# Fitting a nanobody to a mycobacterial DUF222 protein

An arginine on a target loop stood out at this site, surrounded by side chains from all three of the nanobody's binding loops (CDRs). The target was a DUF222 domain-containing protein from Mycobacterium, and the site extended onto its neighboring helices. All structures and binding effects here were a prediction model's estimates, not measurements.

Target sequence: MSAISEHRTATGVDDDLELLGEQITALRELGQRDDEVSDEQIYDFSIRWGTALAGRLRRLAHYSALGLLDAADEVGFHTLRKELNEVSTLIDRFKLSRPRLATEVSPSRRHLRTA

Starting nanobody: QVQLVETGGGLVQPGGSLRLSCTASGFSLSKFDMRWVRQAPGKGLEWLSGIDQFFGKITYADSVKGRFTISRDNAKNTLYLQMNSLQPDDTAVYFCAAEILGLDSPLSDLSGVDYWGQGTQVTVSS

Numbering ran sequentially along each chain, without an antibody scheme. Each variant was built on the template, the best design up to that point.

## 1. F32L/L107P

In CDR1, F32 rested on target A65; in CDR3, L107 lay against target R100 and hydrogen-bonded through its backbone to E104. With F32L/L107P applied, predicted binding strengthened, and this became the template.

L32 kept the A65 contact, while P107 only grazed R100. The pose shifted, adding a backbone hydrogen bond between binder S28 and target A65. This reseating may have helped, but neither replacement was isolated.

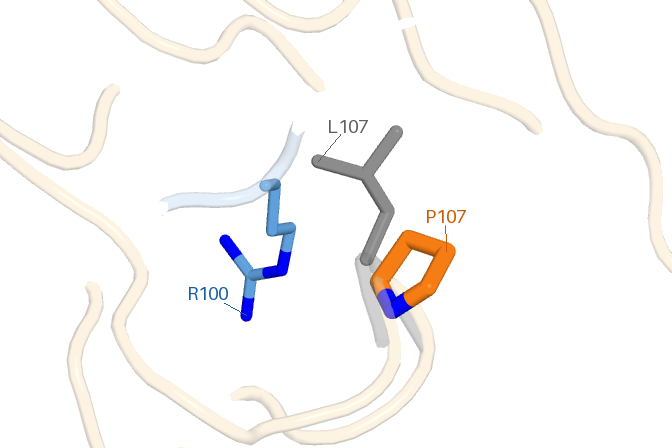
L107P near target R100, with the old binder laid onto the new pose (old side chain gray, new orange, target blue). Throughout, dashed lines are the polar contacts of just the one model drawn; only those that persist from model to model count as bonds in the text.

## 2. K57R/L103Y

K57 in CDR2 touched target A102, and L103 in CDR3 met the target's helical L53 and A54. K57R/L103Y was expected to weaken binding.

R57 found no stable partner. Y103 hydrogen-bonded to the target L53 backbone and reached P99 but left A54, while binder D104 lost its hydrogen bond to target S97. The larger ring may have disturbed its neighbor.

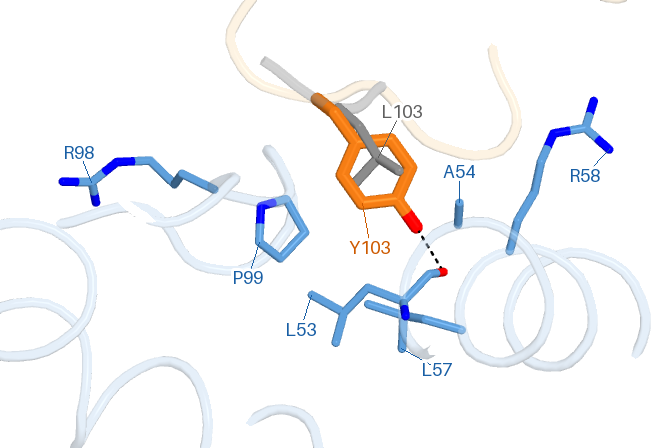
L103Y among target L53, A54 and P99.

## 3. S28V/K57T

S28 in CDR1 shared a backbone hydrogen bond with target A65, and K57 touched target A102. Engineering in S28V/K57T gave the target a tighter predicted partner, and both replacements were kept.

V28 preserved the bond and added nonpolar packing on A65, a plausible source of the gain. T57 settled against target T103.

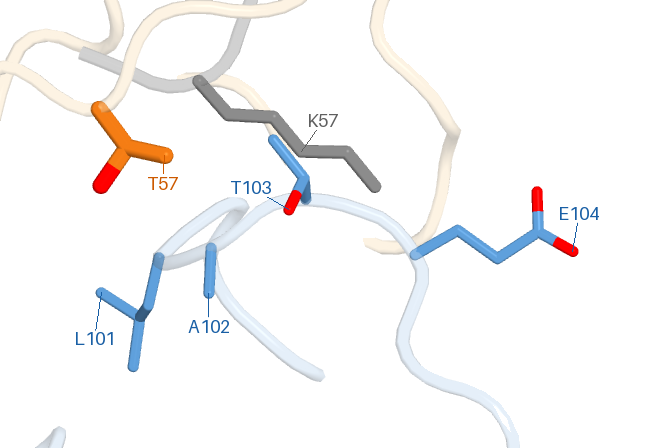
K57T beside target A102 and T103.

## 4. Q53M/I100N

Q53 in CDR2 grazed target A61, while I100 in CDR3 lay across target R58, A61 and H62. Honestly, the modelled mutant looked like a step backward.

M53 reached target F77 and R81. N100 formed hydrogen bonds along the helix but lost packing on R58 and A61, suggesting that this surface preferred a nonpolar cover.

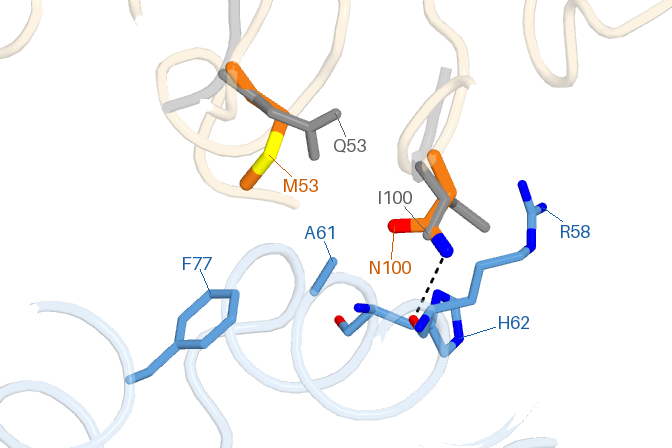
I100N and Q53M near target R58, A61, H62 and F77.

## 5. F27L/D104Q

F27 in CDR1 touched target L66; D104 in CDR3 hydrogen-bonded to target S97 and the R98 backbone. The variant was predicted to bind far less tightly than the template.

L27 only brushed the helix. Q104 kept the backbone pairing but lost the side-chain hydrogen bonds, perhaps because glutamine was too long. Either loss could have mattered.

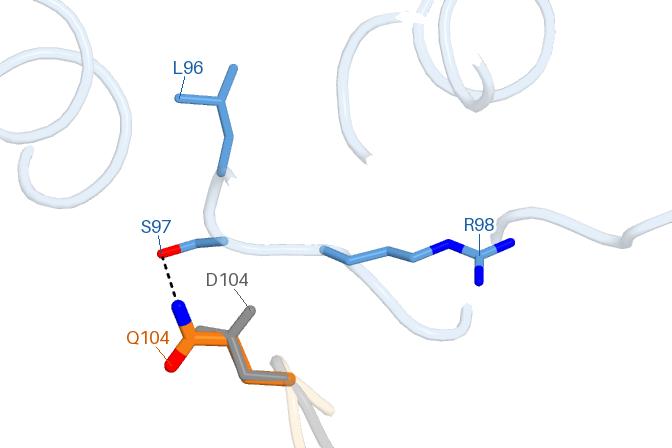
D104Q beside target L96, S97 and R98.

## 6. R35Y/D104Q

R35 in CDR1 sat near the similarly charged target R100, and D104 held target S97 and R98. When R35Y/D104Q was applied, computed binding weakened sharply.

No reliable pose emerged. Any relief of charge repulsion was apparently outweighed, and D104Q, shared with variant 5, was a reasonable suspect.

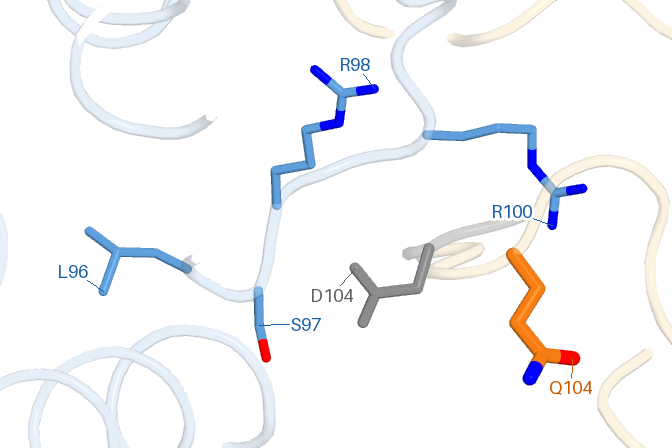
D104Q with target S97, R98 and R100.

## 7. V28P/R35K

V28 packed against target A65 and bonded to its backbone; R35 lay near target R100. V28P/R35K was expected to weaken binding greatly.

K35 left the like charges close. P28 lost its hold, the pose moved, and binder K31 and L32 came off A65. Proline lacks a backbone NH and restricts the chain, which probably unseated CDR1.

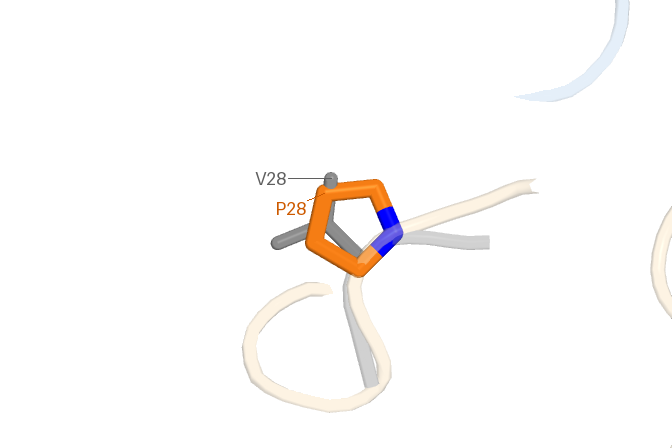
V28P, with the old binder laid onto the new pose and no target residue near enough to draw.

## 8. F54W/L101S

F54 in CDR2 touched target R81 and L101, while the binder's own L101, in CDR3, covered target L57 and R58. Building in F54W/L101S made a far looser predicted partner.

The pose was too uncertain to read. Serine may have left the helix uncovered, but this pairing could not separate its effect from tryptophan's.

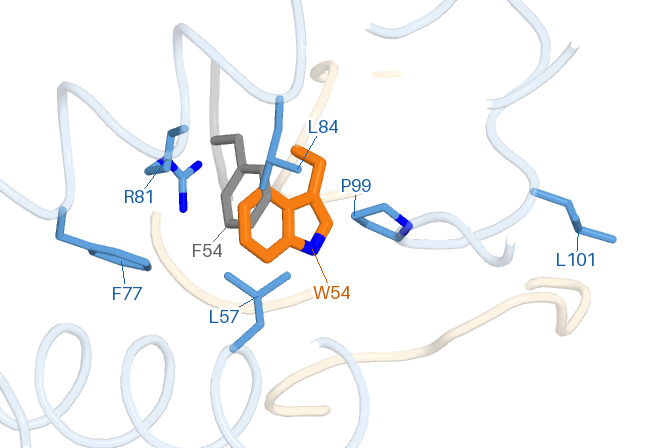
F54W among target L57, F77, R81 and L84.

## 9. Q53L/L103P

Q53 skimmed target A61, and L103 nestled among target L53, A54 and P99. In the model, this mutant looked like a long step backward.

It had no dependable placement. Proline could have both removed leucine's packing and bent the CDR3 stretch that paired with the target loop.

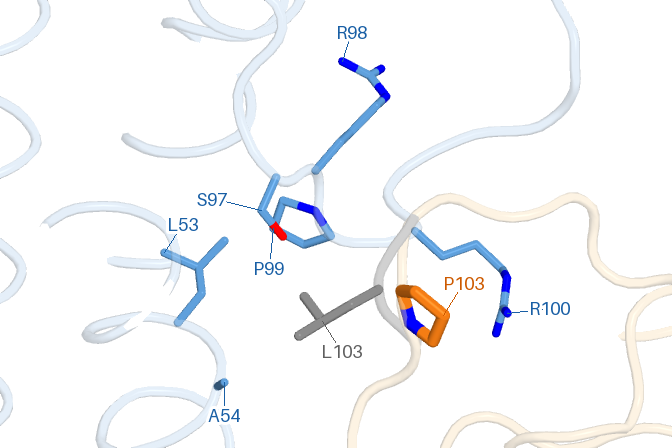
L103P near target L53, A54 and P99, with the variant laid onto the earlier pose.

## 10. F54Y/D114P

F54 contacted target R81 and L101; D114 in CDR3 formed a salt bridge with target R58. The modelled complex was much less tight than the template's.

Y54 retained only R81, P114 had no lasting contact, and binder L32, I100 and L103 each lost some packing. A poorly accommodated hydroxyl or a proline-distorted CDR3 could have been responsible.

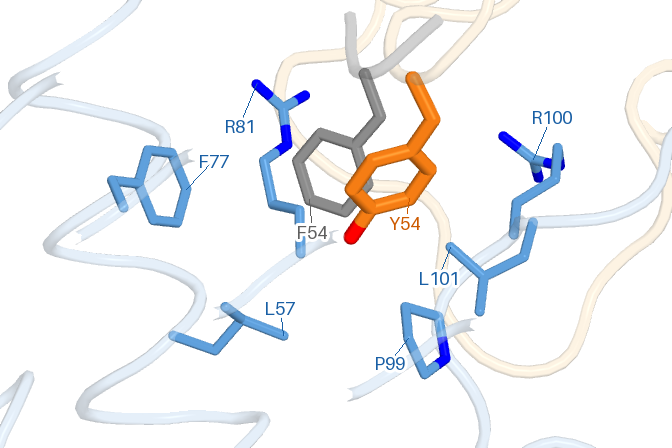
F54Y near target F77, R81 and L101.

## 11. D114I/Y115R

D114 paired with target R58, and neighboring Y115 grazed target H62. With D114I/Y115R applied, predicted binding stayed about the same, and the template was retained.

Neither new residue held the target, but binder D52 gained a salt bridge to target R100. The R58 bridge therefore seemed dispensable, or at least replaceable.

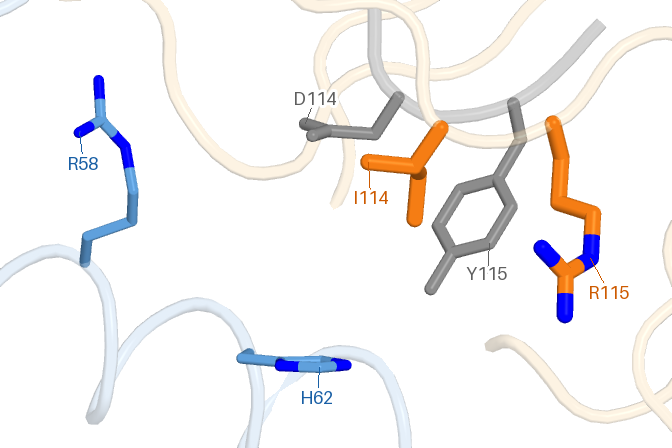
D114I and Y115R near target R58 and H62.

## 12. I58T/L103Y

I58 in CDR2 had no regular target contact, whereas L103 touched target L53, A54 and P99. I58T/L103Y was expected to weaken binding severely.

The model offered no trustworthy pose. As in variant 2, tyrosine may have fitted poorly, and T58 might also have unsettled CDR2.

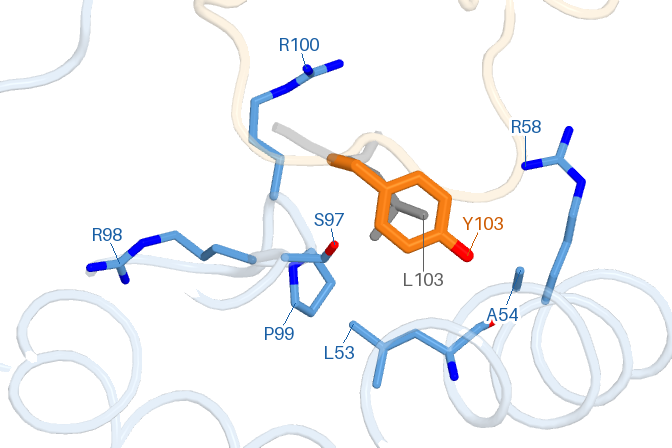
L103Y amid target L53, A54, S97 and P99.

## 13. L103P/D104S

L103 bridged the target's helix and loop, while D104 bonded to target S97 and R98. Engineering in L103P/D104S gave a much looser partner in the prediction.

New contacts could not be assigned with confidence. Losing leucine's bulk and aspartate's carboxylate together probably undermined the CDR3 anchor.

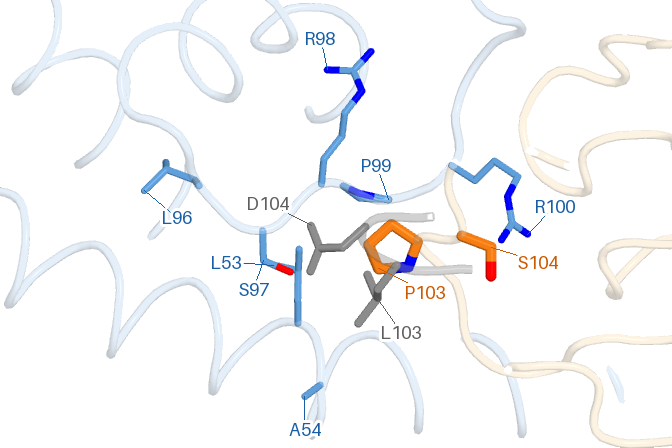
L103P and D104S near target L53, S97 and R98, with the variant laid onto the earlier pose.

## 14. L32F/V113I

L32 rested on target A65, and V113 in CDR3 made no persistent contact. Frankly, the computed mutant looked like a large setback.

F32 touched target H62 as well as A65, and the pose shifted. The contacts did not explain the decline, although variant 1 was also consistent with a preference for leucine here.

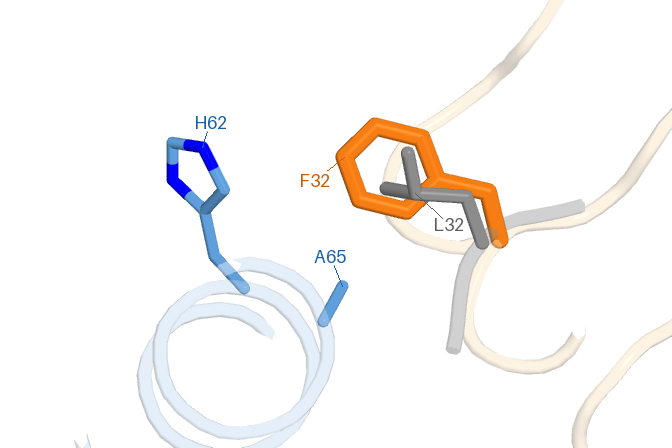
L32F beside target H62 and A65.

## 15. L103E/D114M

L103 sat against target L53, A54 and P99, and D114 paired with target R58. The variant was computed to bind far more weakly than the template.

No credible pose resulted. Since variant 11 had tolerated losing D114, placing a charge in leucine's nonpolar niche was the likelier cause.

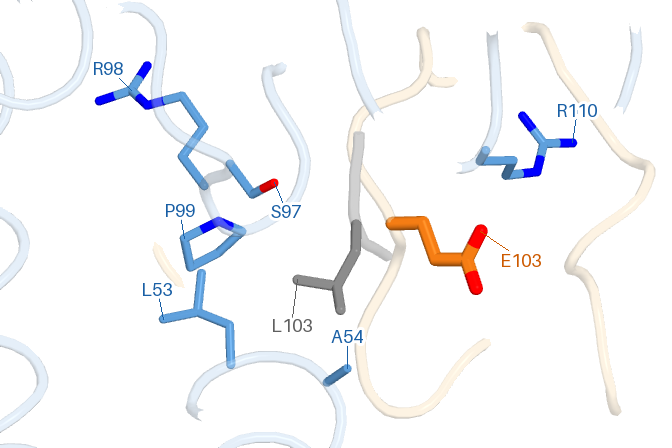
L103E among target L53, A54 and P99.

## 16. F54W/E99Q

F54 touched target R81 and L101; E99 in CDR3 formed a salt bridge with target R100. When F54W/E99Q was applied, predicted binding strengthened, and the variant became the template.

W54 spread across target L57, F77, R81, L84 and P99, while Q99 merely brushed R100. The larger indole probably filled this mostly nonpolar pocket better, though it was never tried alone. In hindsight, L101S looked the likelier problem in variant 8.

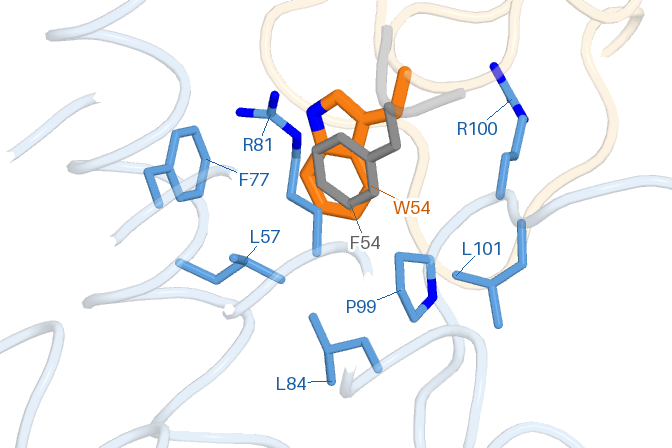
F54W among target L57, F77, R81, L84 and P99.

## 17. F27N/D114N

F27 leaned on target L66, and D114 bridged to target R58. F27N/D114N was expected to weaken binding substantially.

Neither asparagine found a stable contact. The pose shifted, and binder V28, K31 and L32 lost interactions with target A65. Together with variant 5, this suggested that the aromatic ring helped seat CDR1.

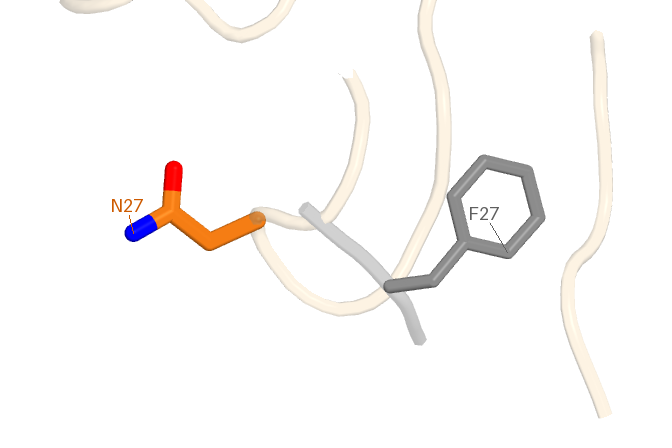
F27N, with the old binder laid onto the new pose and no target residue near enough to draw.

## 18. D52S/Q99V

D52 in CDR2 lay against target R100, which Q99 touched lightly. Introducing D52S/Q99V produced a looser predicted partner.

Neither new residue engaged the target, and binder W54 and L103 lost some packing. The smaller side chains may have left the region around R100 less well supported.

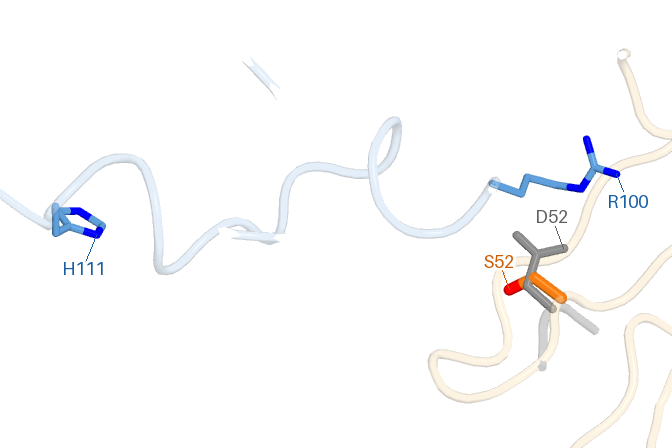
D52S near target R100 and H111.

## The resulting design

Variant 16 was the best overall, carrying S28V/F32L/F54W/K57T/E99Q/L107P. It was predicted to bind far better than the starting nanobody, with a confidently modelled interface.

Final sequence: QVQLVETGGGLVQPGGSLRLSCTASGFVLSKLDMRWVRQAPGKGLEWLSGIDQWFGTITYADSVKGRFTISRDNAKNTLYLQMNSLQPDDTAVYFCAAQILGLDSPPSDLSGVDYWGQGTQVTVSS

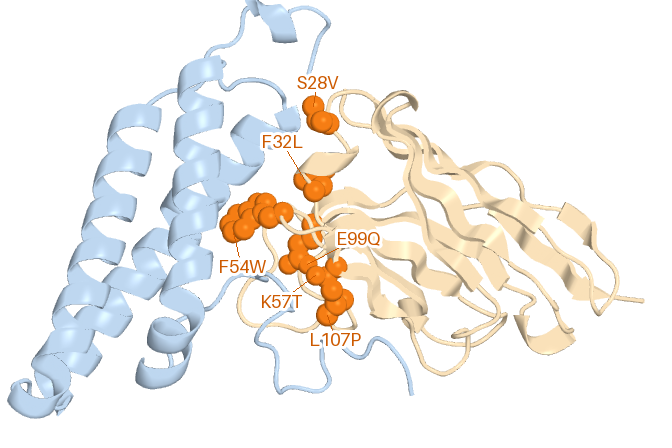
The final complex, with the target pale blue, the binder pale orange and side chains differing from the start as orange spheres.

## What the predictions favored

Because replacements came in pairs, individual preferences remained inferences. Against target A65 and L66, the predictions favored a nonpolar CDR1, with aromatic F27 and aliphatic V28 and L32. They favored a large aromatic, binder W54, in the pocket by target F77 and L84, and aliphatic binder I100, L101 and L103 along the helix from target L53 to H62.

The target loop suited polar partners: the short carboxylate of binder D104 at target S97 and R98, and binder D33, D52 and the CDR3 backbone around target R100. The salt bridges from binder E99 and D114 appeared negotiable. Variants fared poorly with proline at binder position 28, 103 or 114, tyrosine at 103, glutamine or serine at 104, or polar side chains in place of the nonpolar contacts at 27, 100, 101 and 103.